Substitutions in a nanobody against Cellvibrionaceae acylphosphatase

The target was an acylphosphatase from Cellvibrionaceae: MEIKKGWVSGRVQGVGFRYFTQQTAESLGLEGYAKNLSDGRVEVLLSGPSSRITEAQQALTLGPELARVSSVEWMDVDAESAMAGFRIL

The starting nanobody, numbered sequentially rather than by an antibody scheme, was: QVQLQESGGGLVQAGGSLRLSCAASGNIFSILDMGWYRQAPGKEREFVAGIDFDGTTNYADSVKGRFTISRDNAKNTVYLQMNSLKPEDTAVYYCAVLAFTVTNTRSPKVYWGQGTQVTVSS

The predicted pose of the binder on its target:
Amino acid sequence: MEIKKGWVSGRVQGVGFRYFTQQTAESLGLEGYAKNLSDGRVEVLLSGPSSRITEAQQALTLGPELARVSSVEWMDVDAESAMAGFRIL
Amino acid sequence: QVQLQESGGGLVQAGGSLRLSCAASGNIFSILDMGWYRQAPGKEREFVAGIDFDGTTNYADSVKGRFTISRDNAKNTVYLQMNSLKPEDTAVYYCAVLAFTVTNTRSPKVYWGQGTQVTVSS
């Protein structure tokens, strides 16, 4: 069980990206959130088995049809394990 | 199914303004994200502006400060206010929506309009 936080850059707001992330995470049994940031990025938290997080990370590099992902940065985190479900913020 | 009807296109002189509208109708359960795209002759369709369900907006660099996207959720309509128009804004403008239908509330789809022509003369 791991927690990863990521920052997705590109055309990722207003194009269904947070919903795509939620559906991907839920299909993989992951918890966390997808949050629009004021600088145009989407912040993503993924919590669950490391193999499932890896699958989600791969899906997010492609994104949904209307999105154009230019880069994604990830880091390990420890303090946010109390999240229930997957939320859009 | 979902149908999109764009309106508001036309011919305008450089520096002028137009307001595009796109109304979604059909068996809509809910609309998530809405946006505008454009395609000039001989070019690929490009993103212009997007707005998600909570009102967060995103714009292509080429239109920032000149174009404003907005939505009216009660009317299932997205708008594009285009100011300070330039000849390079000439294109067919398409609206797109990401929506759930009443027959499939689990898997939303992208629906596209037929497009409306915007021509900006110099």

The structures and binding outcomes here are all predictions, with no measurements behind them.

The nanobody sat across a target loop and the adjoining helix. In CDR1, D33 hydrogen-bonded to the backbone of target V15 and G16. In CDR2, D52 and D54 formed salt bridges with target R18, and N58 bonded to the backbone of target Q13. Binder L32, F100 and P108 gathered around target Y19, while binder Y37, V110 and W112 lay against target L66. Each step was made on, and compared with, the best design so far, called the parent.

Step 1. F100L left predicted binding about unchanged. In CDR3, phenylalanine had rested against target Y19, whereas leucine only grazed it, suggesting that this ring contact contributed little. The parent was kept.

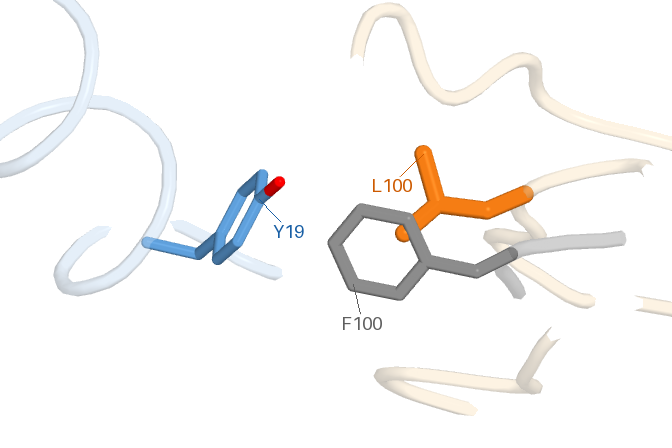
F100L near target Y19, with the old side chain gray, the new one orange and target residues blue. Each close-up shows one of several predicted models, with close polar atoms joined by dashes; the discussion ignores those that don't recur across predictions.

Step 2. G50H was predicted to weaken binding greatly and was dropped. The CDR2 glycine had lain just within reach of target G14, and the variant could not be placed reliably. There was probably no room for a ring so near the target backbone.

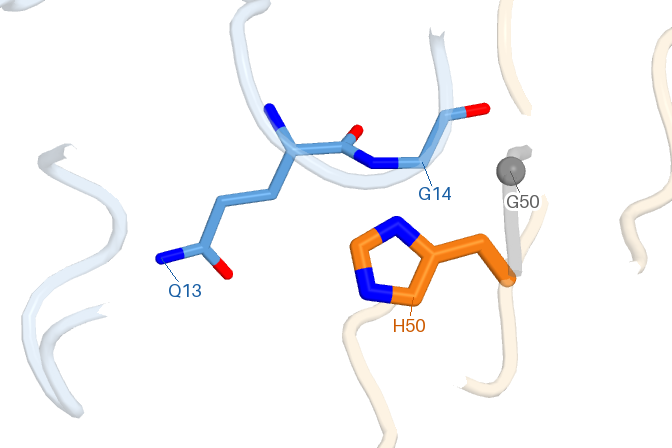
G50H with target Q13 and G14.

Step 3. L32T/F53R/F100Y/S107T improved predicted binding and became the parent. T32 kept the contact with target Y19, while R53 gave up phenylalanine's packing against target R18 and I88 for a light touch on Y19. Y100 skimmed target Y19 and Q22, and T107 just reached Q23. Elsewhere, binder L98 met target G16 and binder W112 bonded to E65, although binder N58 and P108 lost packing. No single substitution could be credited.

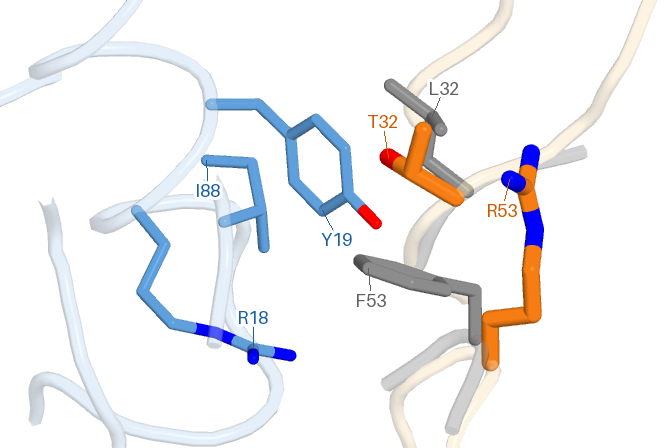
F53R and L32T with target R18, Y19 and I88.

Step 4. T32F/T56N was expected to hurt badly and was discarded. The threonines had rested against target Y19 and Q13, respectively, and the variant had no dependable pose. A bulky ring may have crowded Y19, but the CDR2 change could also have been responsible.

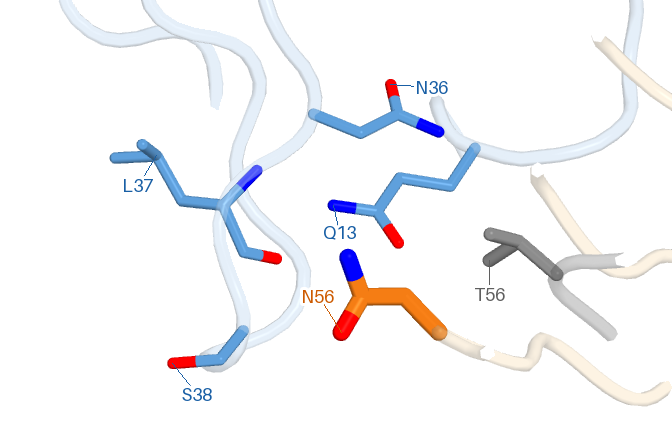
T56N with target Q13, N36, L37 and S38.

Step 5. M34H/I51L/N58Q/V110N sharply reduced predicted binding, so the parent stood. M34 and I51 had bordered target G14, N58 had bonded to the Q13 backbone, and V110 had leaned on L66. Lengthening the amide or putting a polar group beside leucine might have cost these contacts, but the placement was too uncertain to tell.

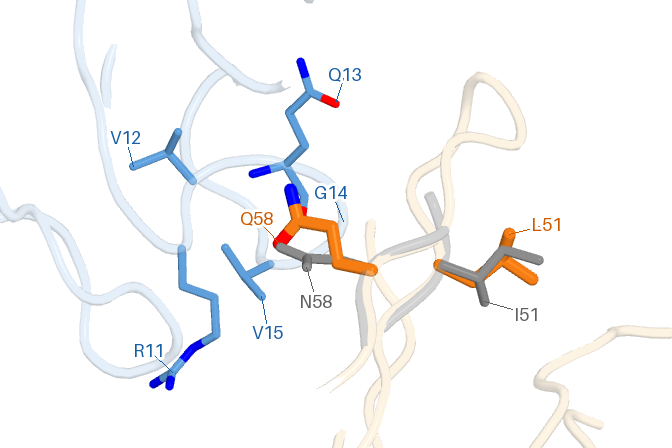
N58Q and I51L near target R11 to V15, with the variant laid onto the parent's pose.

Step 6. R53G/D54V was predicted to be strongly deleterious and was not kept. No trustworthy pose emerged. Valine could not replace the salt bridge from D54 to target R18, a plausible cause, though glycine in place of R53, near target Y19, may also have loosened CDR2.

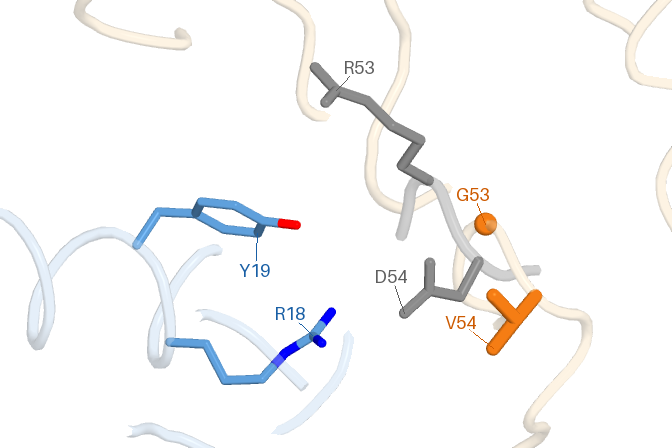
D54V and R53G with target R18 and Y19.

Step 7. T107Y was predicted to be neutral. Threonine had hardly reached target Q23, whereas tyrosine lay against Q23 and E26 and hydrogen-bonded to E26. Binder R106 also gained a salt bridge with E26, and binder L98 met target Y19. The added contacts brought no evident benefit, and T107 stayed.

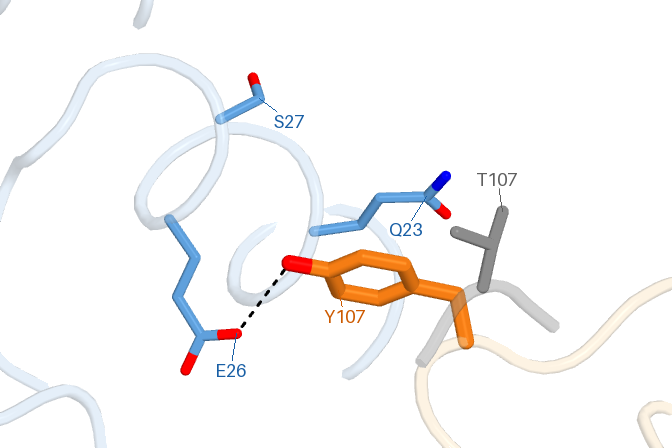
T107Y with target Q23, E26 and S27.

Step 8. With Y100L/T107A, predicted binding was essentially unchanged and the parent remained. Leucine lost tyrosine's faint contacts with target Y19 and Q22, alanine still brushed Q23, and binder W112 lost its bond to target E65. These contacts appeared dispensable in this parent.

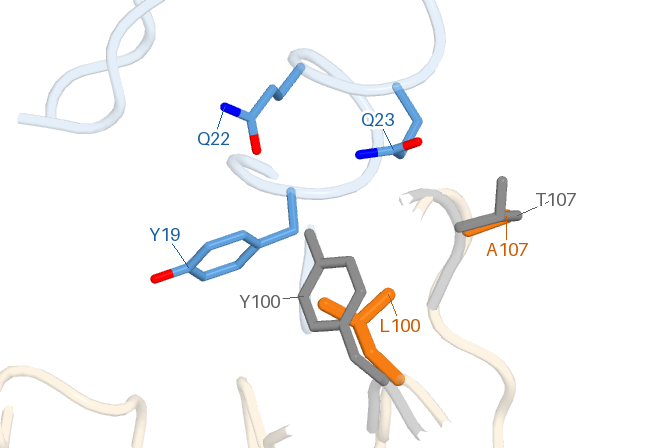
Y100L and T107A with target Y19, Q22 and Q23.

Step 9. R53Q made little difference to predicted binding. Glutamine hydrogen-bonded to target Y19, which arginine had only grazed, so a positive charge did not seem essential here. R53 was retained.

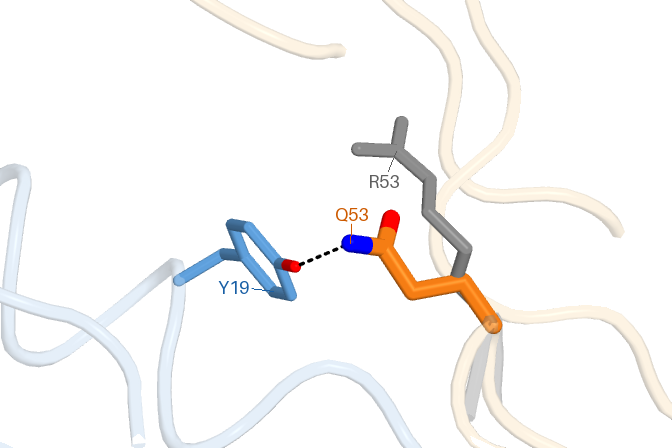
R53Q with target Y19.

Step 10. P108F/V110T was predicted to strengthen binding and was carried forward. Proline had scarcely met target Q23, but phenylalanine settled against Y19, F20 and Q23, and its backbone bonded to Q23. T110 preserved the contact with target L66. Binder R53 gained packing with target Y19, binder L98 shifted from target G16 to L66, and the W112 bond to target E65 disappeared. Aromatic packing against the helix was the likeliest source of the gain, though neither substitution was tested alone.

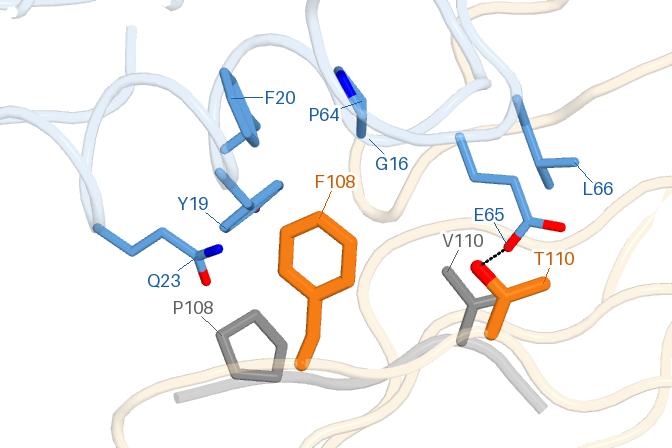
P108F and V110T with target Y19, F20, Q23 and P64 to L66.

Step 11. G50R/I51L was predicted to impair binding severely and was set aside. Both CDR2 positions had bordered target G14, and the variant's placement was unreliable. As in step 2, a large side chain at position 50 probably did not fit, although I51L may have contributed.

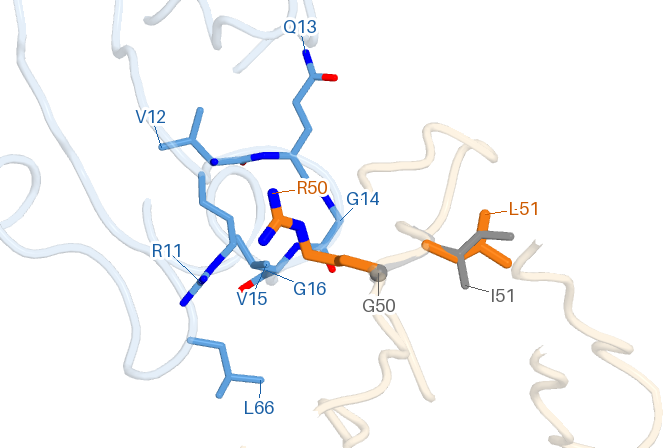
G50R and I51L near target R11 to G16 and L66, with the variant laid onto the parent's pose.

Step 12. For I51F, predicted binding fell steeply, and isoleucine was kept. Its slight contact with target G14 vanished. Binder D33 also lost its bond to the target V15 backbone and its packing with G16, and binder R53 lost its packing with Y19. The larger ring may have disturbed how the neighboring loops sat.

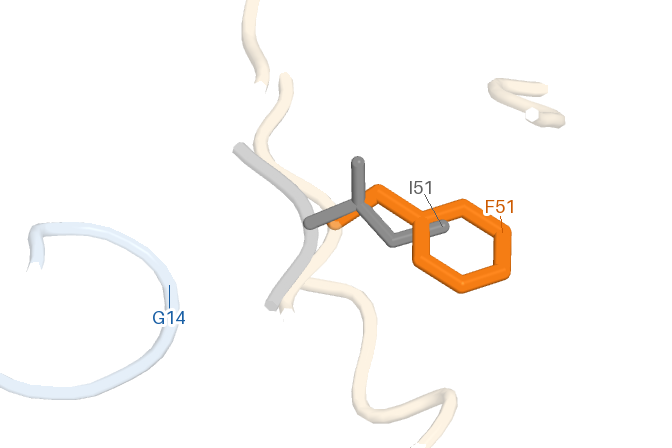
I51F with target G14.

Step 13. M34T/L98F/T107R/F108N was expected to hurt binding greatly and was not adopted. T34 still skirted target G14, F98 met V15 and G16 instead of L66, and R107 held Q23 more loosely than threonine had. N108 kept the backbone bond to Q23 but lost the packing against the helix. That loss was a reasonable suspect, though not an isolated one.

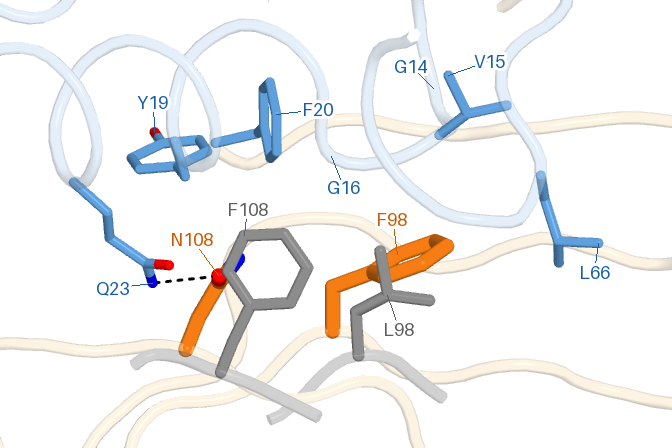
F108N and L98F with target G14 to G16, Y19, F20, Q23 and L66.

Step 14. G50L/F108T left predicted binding much reduced, and the parent stayed. The model found no convincing placement. Leucine added bulk beside target G14, while threonine removed the ring that had covered target Y19, F20 and Q23. Either could have been enough.

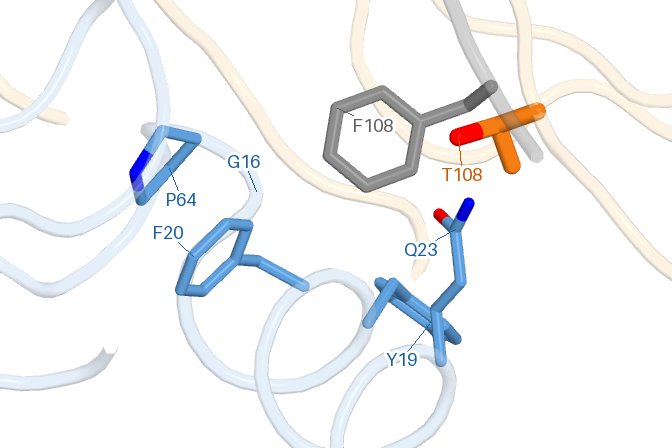
F108T with target G16, Y19, F20, Q23 and P64.

Step 15. T32S was predicted to weaken binding markedly and was dropped. Serine still lay against target Y19. Binder Y37 and I51 even gained bonds to the backbone of target L66 and G14, respectively, and binder F47 reached V15. The contacts did not explain the loss, though threonine's methyl group may have helped shape CDR1.

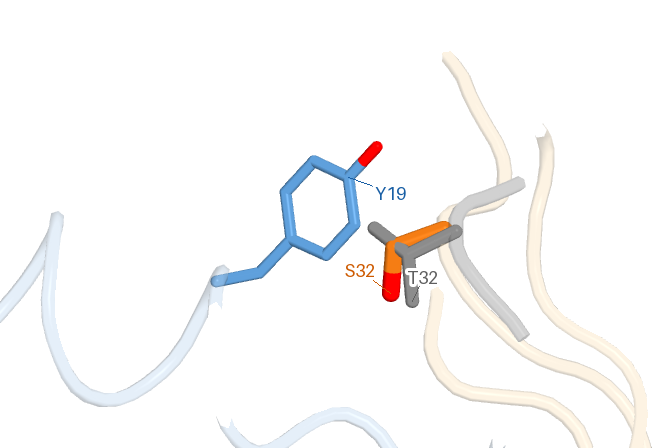
T32S with target Y19.

Step 16. R53Y/Y100I was predicted to be deleterious and was not retained. R53 had rested on target Y19, and Y100 had skimmed Y19, Q22 and Q23. Neither replacement held a steady contact, suggesting a looser hold on the helix.

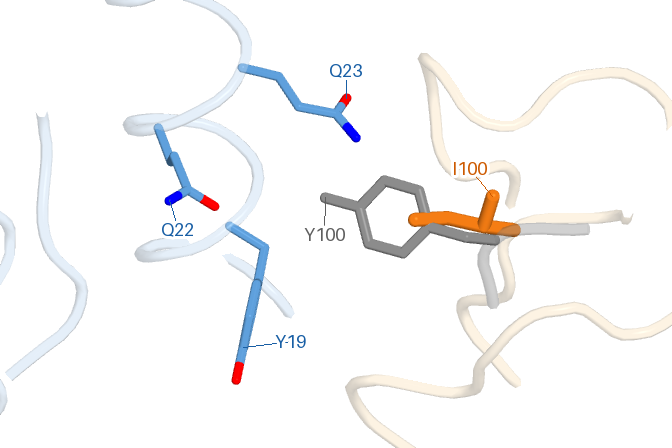
Y100I with target Y19, Q22 and Q23.

Step 17. Y100F reduced predicted binding, so tyrosine stayed. Without the hydroxyl, the ring still brushed target Y19 but no longer reached Q22 or Q23. That polar reach apparently mattered in this parent, although leucine had been tolerated in earlier ones.

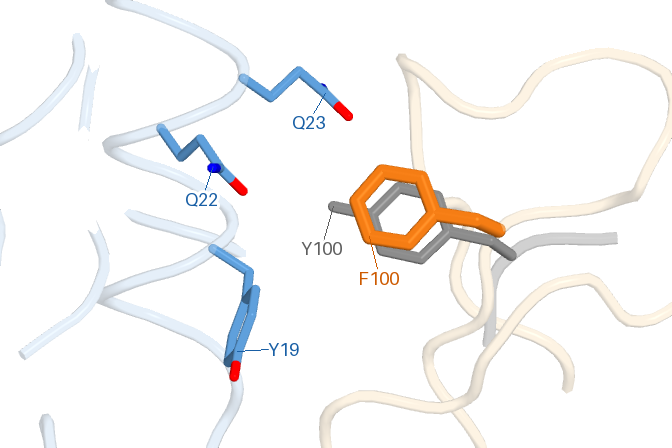
Y100F with target Y19, Q22 and Q23.

Step 18. D33S was predicted to be beneficial and became the parent. Aspartate had pressed against target G14 to G16 and bonded to the V15 and G16 backbone, whereas serine kept only the G16 bond. Binder D52 lost its bond to target N36. Binder Y37, F47 and I51 gained the same contacts as in step 15, so these alone could not explain the improvement. A smaller, uncharged residue may have suited a loop that binder D52 also bonded to.

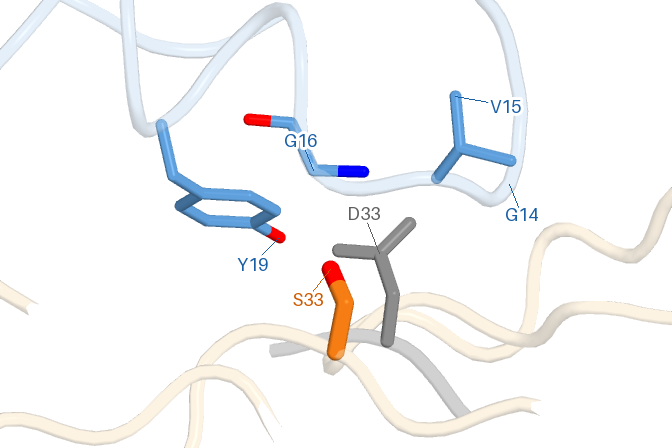
D33S with target G14, V15, G16 and Y19.

The best design carried L32T/D33S/F53R/F100Y/S107T/P108F/V110T, had a confidently modelled interface, and was predicted to bind far better than the start: QVQLQESGGGLVQAGGSLRLSCAASGNIFSITSMGWYRQAPGKEREFVAGIDRDGTTNYADSVKGRFTISRDNAKNTVYLQMNSLKPEDTAVYYCAVLAYTVTNTRTFKTYWGQGTQVTVSS

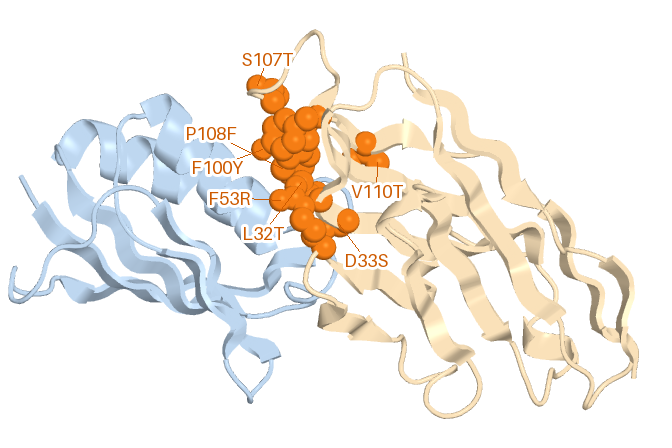
The final complex, with the target pale blue, the binder pale orange and side chains that differ from the start as orange spheres.

Against this target, the predictions favor a close, polar fit to its Q13 to G16 loop. Binder S33, D52, N58 and the I51 backbone supplied hydrogen bonds to that loop's backbone, while the acidic D52 and D54 paired with target R18. On the target helix, they favor an aromatic binder residue at 108 against Y19, F20 and Q23, supported by threonine at 32, a long polar side chain at 53 and tyrosine at 100 bonding to Q23. The target's P64 to L66 loop took hydrophobic packing from binder Y37, A96, L98 and W112, with T110 and W112 bonding to E65.

The predictions argue against bulk at binder position 50, a ring at 51 and serine at 32. Removing D54 or F108 also looked costly, though only in combination with other substitutions. Extra hydrogen bonds from positions 53 and 107 brought no predicted gain.